# Swapping residues in an antibody Fv against a HEAT repeat protein

The target is a HEAT repeat domain-containing protein from Enterobacterales.

Target sequence: MSTTAISRLVDLTRDTNNDVKTAAIYALGESGYKTTATISRLTDLTRDINNDVKIAAIKALGRILRPDTATH

Starting heavy (HC) and light (LC) chains, each numbered sequentially: VH: EVQLVESGAEVKKPGSSVKVSCKASGYTFNRYDMHWVRQAPGQGLEWMGGIITIIDRAYYAQKFQGRVTITADESTSTAYMELSSLRSEDTAVYYCARLNTDEPFYMDVWGQGTTVTVSS VL: QSALTQPASVSGSLGQSVTISCTGTSSFDIGDNAVSWYQQHPGKAPNLMIYEDKRASGVSNRFSGSKSGNTASLTISGLQAEDEADYYCSSVTDSNSAVFGGGTKLTVL

The predicted pose of the binder on its target:
Amino acid sequence: MSTTAISRLVDLTRDTNNDVKTAAIYALGESGYKTTATISRLTDLTRDINNDVKIAAIKALGRILRPDTATH
Amino acid sequence: EVQLVESGAEVKKPGSSVKVSCKASGYTFNRYDMHWVRQAPGQGLEWMGGIITIIDRAYYAQKFQGRVTITADESTSTAYMELSSLRSEDTAVYYCARLNTDEPFYMDVWGQGTTVTVSS
Amino acid sequence: QSALTQPASVSGSLGQSVTISCTGTSSFDIGDNAVSWYQQHPGKAPNLMIYEDKRASGVSNRFSGSKSGNTASLTISGLQAEDEADYYCSSVTDSNSAVFGGGTKLTVL
């Protein structure tokens, strides 16, 4: 995934629409891109009052923190 | 005010190691990645590696893999870069640089640089 | 070899405009990746000027950045003596690796 697209996804996690926010969170998790900023963002979103956003953030954190190898 | 202050200049013999510190202030240390970039005299900028501070995970340019160790200490807001088995071609200025949070693909704050001279 | 190609030097007269190019290679396409520009005066640390098409805080509006295809451009208008410096483009990969261009020395005539 391009770093331009990743930057766009990070910005969309701030959208006021919870459906857009949730989609961006899932996509960020799928990207596997990990920096302190993206991990911190997802961690903060696990405290969102919206349950769909919270669940998305929990799942995205689990995915983004996976080792890059085929085995674990 | 956001600042990165690096340790003082070093003169080293070939085969030894150097450890440069980078003290951060004015921001929350564990919200930003820290990178290390060096510049040999008259040469361009060369990326060495970085650290994902929130999970304490370092990553390195292939050229330096096995010789460089990057660490961080959140309690003192300080990052470190240690380069071992020094050679004369490691003579350079060593910079720390912080990666921005909002657009995580640029280094928005730089340390003043640490001159490391490797000579016999 | 650098994955980003810059001209070694560029010159322009006071008050004129210059453009510094930064081109990716066949193995590193910058069309899909963010590009930033750094200014470095002799003996000083690099200073962020441009990220994507935006100026860093405090940077004069004489500096602008653009990207087309596999080439990013830094344009400096109204050249002033203090603009004489080295300029580096940089990109960060999706694996957190940074890449710098070889640098361009700008001379103001």

All structures and outcomes here are predicted rather than measured, so experiments might show something different.

## Round 1: HC D33Q and LC N33S

What happens with a longer, neutral side chain at HC 33 and a shorter one at LC 33?

Prediction: The modelled interface deteriorates sharply, so the starting design remains the parent. There, HC D33 hydrogen-bonds to target T36 and LC N33 to target T3, each engaging both side chain and backbone. The variant cannot be placed reliably, suggesting that one or both sites need precise geometry.

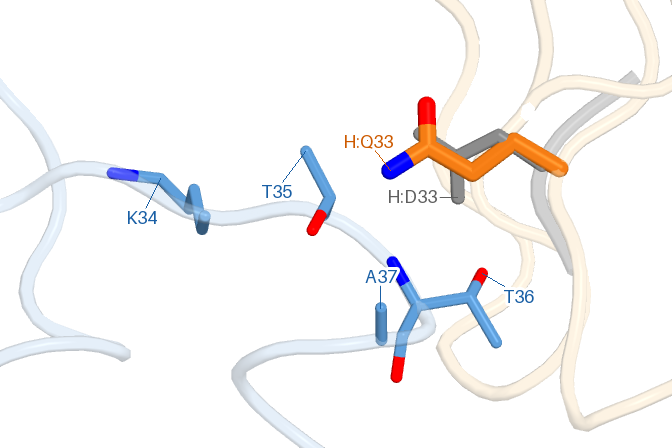
HC D33Q overlaid on the parent's pose near target K34, T35, T36 and A37, with the old side chain gray, the new orange and target residues blue. Each close-up shows one of several predicted models, with close polar atoms joined by dashes; the text counts only contacts that most of the models share.

## Round 2: HC E103T and HC P104G

How does CDR-H3 respond to losing a charge and a proline?

Prediction: The variant outperforms the parent in silico and replaces it. HC E103 has no stable contact, whereas threonine rests against target S7 and V10 and hydrogen-bonds through its backbone to target Y33 and T35. HC 104 stays peripheral. The loop probably fits more closely, though either swap could be responsible.

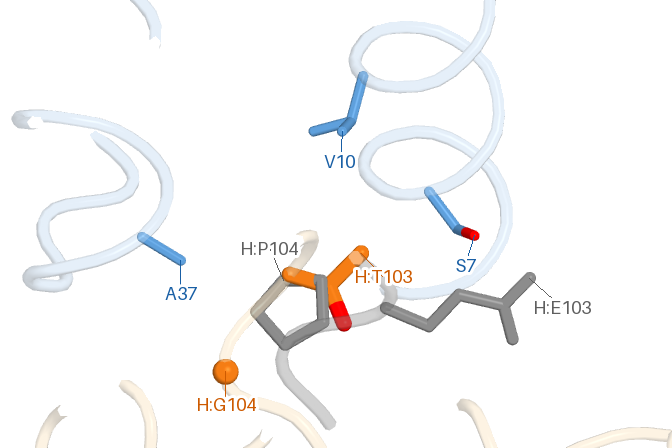
HC E103T and P104G near target S7, V10 and A37, with the earlier binder overlaid on the new pose.

## Round 3: HC F105G and LC D94T

What follows from removing an aromatic ring and an acid?

Prediction: This is expected to reduce affinity. In the parent, HC F105 nestles among target T3, I6, S7 and Y33, while LC D94 hydrogen-bonds to the backbone of target M1. No dependable pose emerges, plausibly because glycine cannot replace the ring's packing.

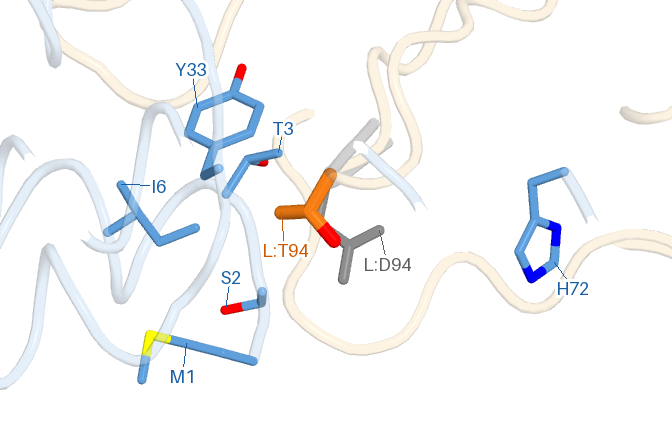
LC D94T near target M1, S2, T3 and Y33.

## Round 4: HC T53S and HC I55V

Does trimming a carbon from each of these CDR-H2 residues matter?

Prediction: The variant underperforms in silico. The parent's HC T53 hydrogen-bonds to target T36 through both backbone and side chain, and HC I55 leans on target I39. Smaller residues may fit more loosely, but the variant's pose is too uncertain to tell.

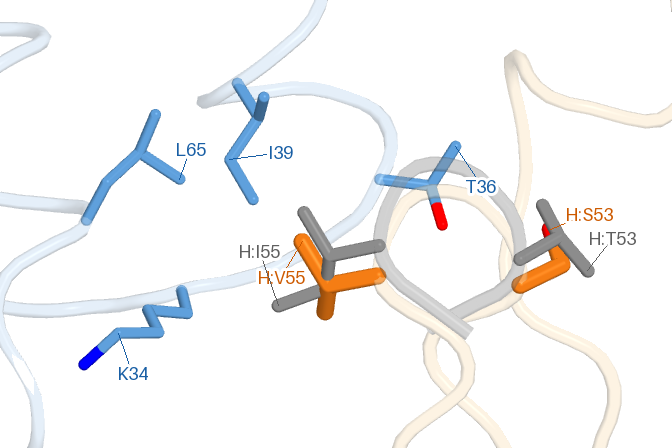
HC T53S and I55V near target K34, T36, I39 and L65.

## Round 5: HC D102N and LC V92Y

What if an acid becomes an amide and a valine becomes aromatic?

Prediction: Modelled affinity is about the same, and the parent stays. Either residue at HC 102 only grazes target V10, R14 and A37. LC Y92 loses valine's packing against target T3 but keeps the backbone hydrogen bond, which may explain the tolerance.

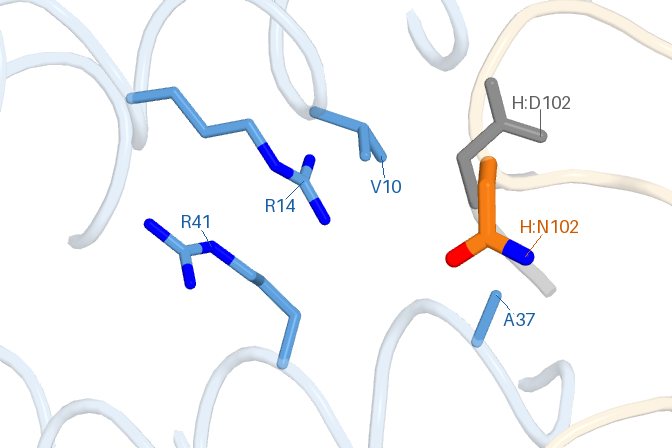
HC D102N near target V10, R14, A37 and R41.

## Round 6: HC R31H and LC N33Y

How do rings fare at these polar positions?

Prediction: The modelled interface deteriorates. HC R31 forms a salt bridge with target D44, which the shorter, mostly neutral histidine loses. LC Y33 lies against target S2 and T3 but gives up asparagine's hydrogen bonds to T3. The added packing apparently cannot repay these polar losses.

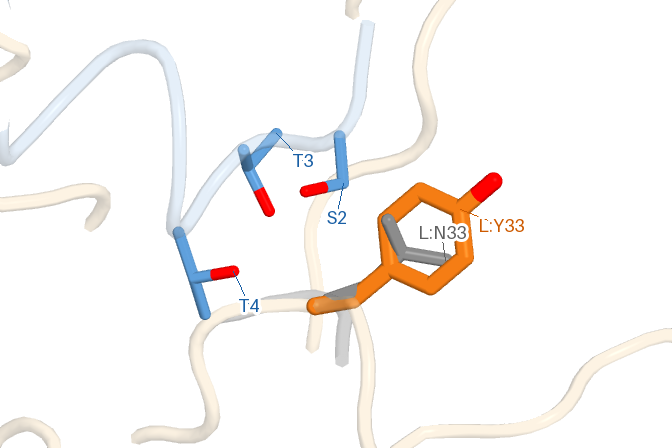
LC N33Y near target S2, T3 and T4.

## Round 7: HC T53H and HC D102I

What comes of a histidine in CDR-H2 and an isoleucine in CDR-H3?

Prediction: The pair is expected to reduce affinity, and its placement is uncertain. Histidine may be too bulky to reproduce the hydrogen bonding of HC T53 to target T36. HC D102 has only light contacts to lose, though its swap could also contribute.

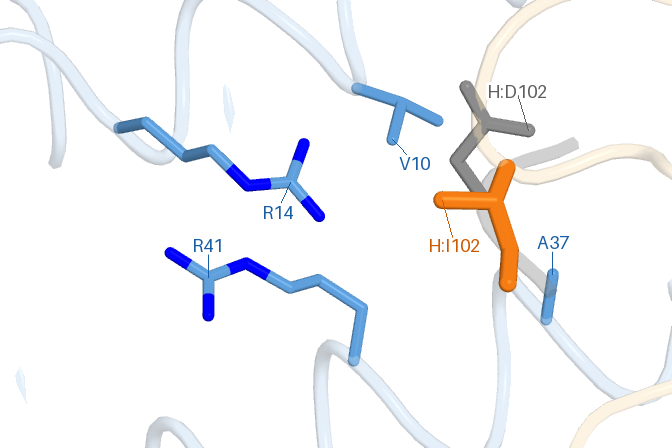
HC D102I near target V10, R14, A37 and R41.

## Round 8: HC T53V and HC T103V

Can valine stand in for these threonines?

Prediction: In silico, the variant underperforms and finds no convincing pose. Valine mimics threonine's shape but lacks the hydroxyl that HC T53 offers target T36. That seems the likelier cost, since HC T103 uses packing and backbone bonds that valine could in principle keep.

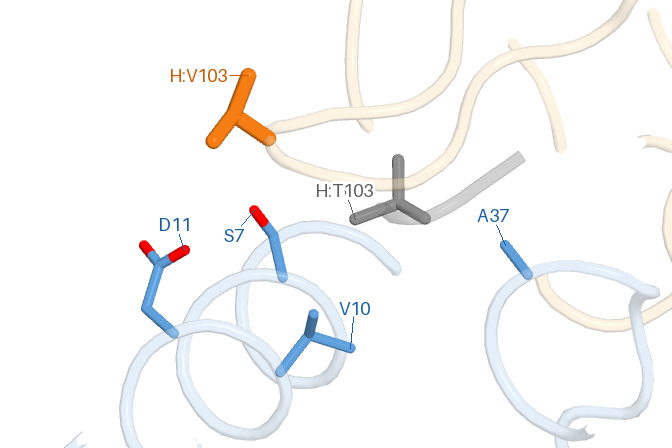
HC T103V overlaid on the parent's pose near target S7, V10, D11 and A37.

## Round 9: HC G104F and LC T93D

What do an added ring and an added acid change?

Prediction: The modelled interface holds level, and neither swap is kept. HC G104 skims target Y33 and A37, while phenylalanine finds no lasting partner. LC 93 brushes target T3 and Y33 either way. Both side chains appear peripheral.

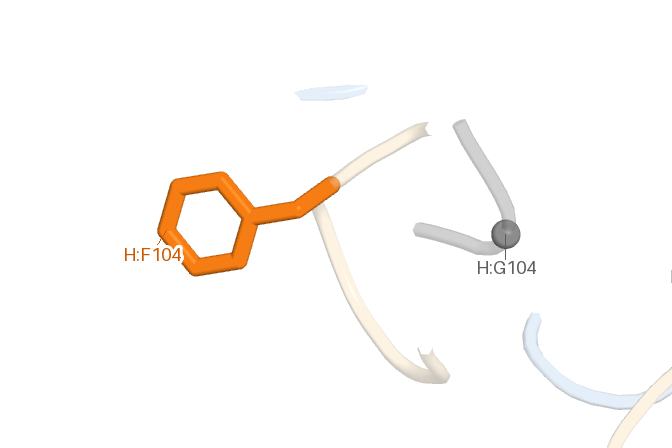
HC G104F, with the earlier binder overlaid on the new pose and no target residue close enough to draw.

## Round 10: HC R57Q and LC A34L

What results from removing a positive charge and enlarging an alanine?

Prediction: The modelled interface improves greatly, making this the parent. HC R57 sits near the similarly charged target K34, so glutamine probably relieves repulsion. LC L34 keeps alanine's backbone bond to target T3 and adds packing against T3 and T4. HC G104 also gains a backbone bond to target Y33. Each swap's share is unknown.

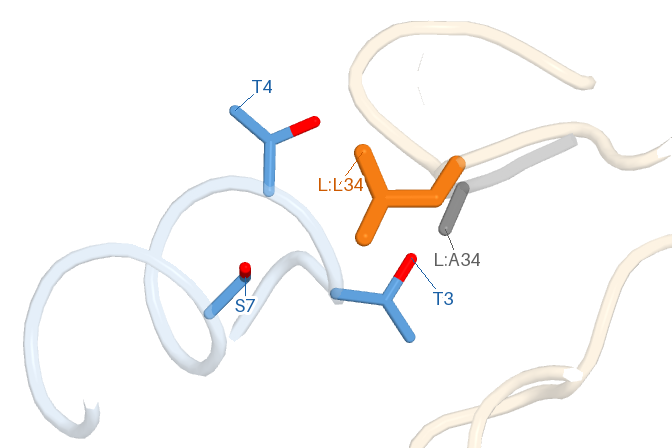
LC A34L near target T3, T4 and S7.

## Round 11: HC T101S and LC S95D

How does a smaller residue in CDR-H3 combine with an acid in CDR-L3?

Prediction: Together they are expected to enhance affinity, and both carry forward. The contacts do not explain why. HC 101 still only grazes target A37, LC 95 still lacks a steady partner, and HC D102 now approaches the similarly charged target D11.

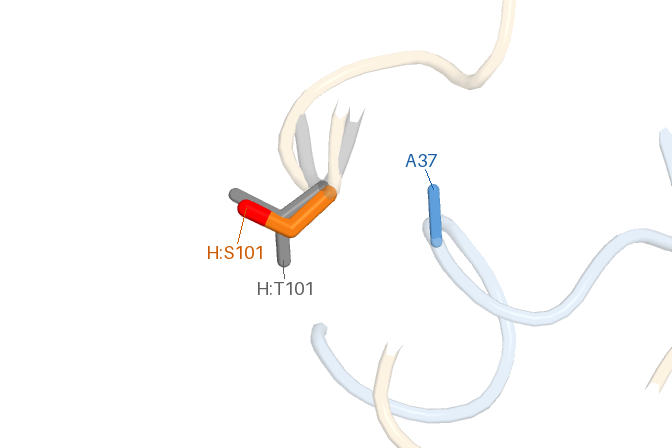
HC T101S near target A37.

## Round 12: HC R31N and HC I55D

What if the heavy chain becomes more negative here?

Prediction: The variant underperforms by a wide margin in silico. HC N31 loses arginine's salt bridge to target D44. HC D55 gains one to target K34 but surrenders isoleucine's packing against K34 and I39, while HC I54 loses its backbone bond to target T36. The new charge pair seems insufficient compensation.

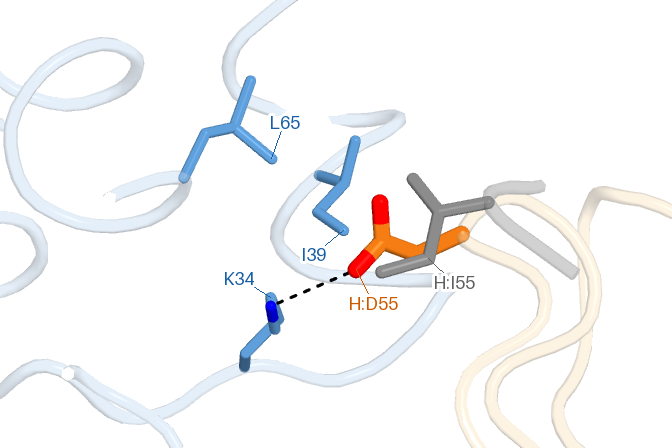
HC I55D near target K34, I39 and L65.

## Round 13: HC T53S and LC N96D

How do close chemical relatives perform at these positions?

Prediction: They are expected to reduce affinity substantially. HC S53 keeps the backbone bond to target T36 but loses the side-chain one, so threonine's methyl may help orient its hydroxyl. HC I54 also loses its bond to that residue. LC D96 rests against target T35 but, unlike asparagine, makes no hydrogen bond to the backbone of target K34, perhaps because its side chain lacks a donor.

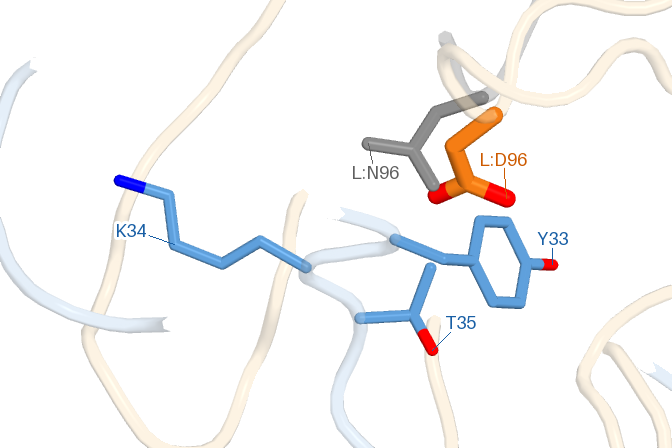
LC N96D near target Y33, K34 and T35.

## Round 14: HC Q57G and LC L34W

What happens when one side chain vanishes and another grows?

Prediction: The modelled interface deteriorates markedly. HC G57 loses a faint contact with target K34. LC W34 still holds target T3 but packs against S7 instead of T4, while HC T103 loses its packing there. Tryptophan may crowd that neighbour, and new hydrogen bonds elsewhere apparently do not compensate.

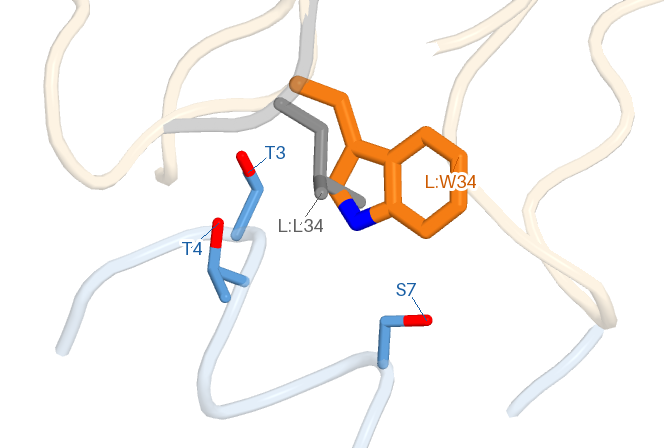
LC L34W near target T3, T4 and S7.

## Round 15: HC F105A and LC T93D

What does alanine at HC 105 do alongside aspartate at LC 93?

Prediction: This pair underperforms heavily in silico. HC F105 fits against target T3, I6 and Y33, whereas alanine scarcely reaches Y33. LC T93D leaves its light contacts unchanged and is tolerated in round 9, so the missing ring is the probable cause.

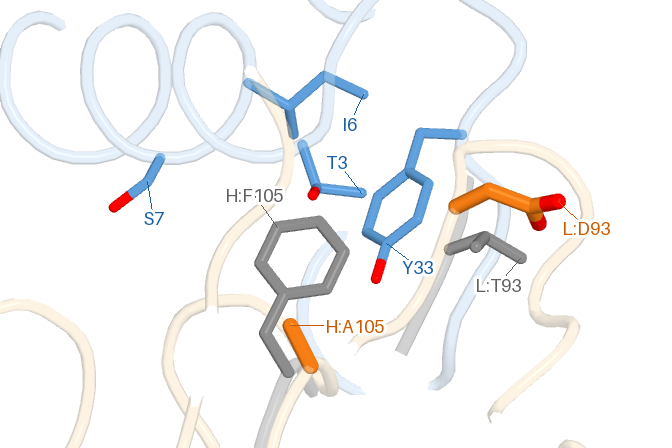
HC F105A and LC T93D near target T3, I6, S7 and Y33.

## What does this target want from a binder?

The best design comes from round 11 and far outperforms the start in silico. It carries HC R57Q, T101S, E103T and P104G, with LC A34L and S95D.

Final sequence: VH: EVQLVESGAEVKKPGSSVKVSCKASGYTFNRYDMHWVRQAPGQGLEWMGGIITIIDQAYYAQKFQGRVTITADESTSTAYMELSSLRSEDTAVYYCARLNSDTGFYMDVWGQGTTVTVSS VL: QSALTQPASVSGSLGQSVTISCTGTSSFDIGDNLVSWYQQHPGKAPNLMIYEDKRASGVSNRFSGSKSGNTASLTISGLQAEDEADYYCSSVTDDNSAVFGGGTKLTVL

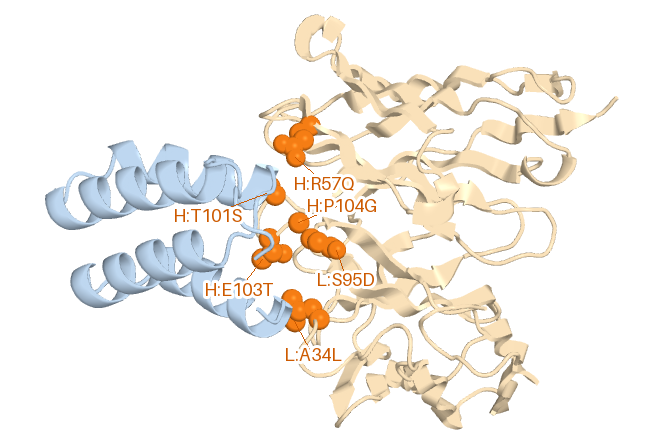
The whole final complex, with the target pale blue, the binder pale orange and side chains that differ from the start as orange spheres.

Because swaps come in pairs, individual preferences are inferences. The predictions favor precise polar partners: HC D33 and T53 for target T36, LC N33 for target T3, LC N96 for the backbone of target K34, and positively charged HC R31 for target D44.

For packing, they favor an aromatic ring at HC 105 against target T3, I6 and Y33, threonine at HC 103 against target S7 and V10, and a medium-sized hydrophobic residue at LC 34. Isoleucines at HC 52, 54 and 55 cover the target's K34 to I39 region, though the first two are untested.

The predictions argue against a positive charge at HC 57 beside target K34, tryptophan at LC 34, shrinking HC F105, or replacing HC T53, even with serine.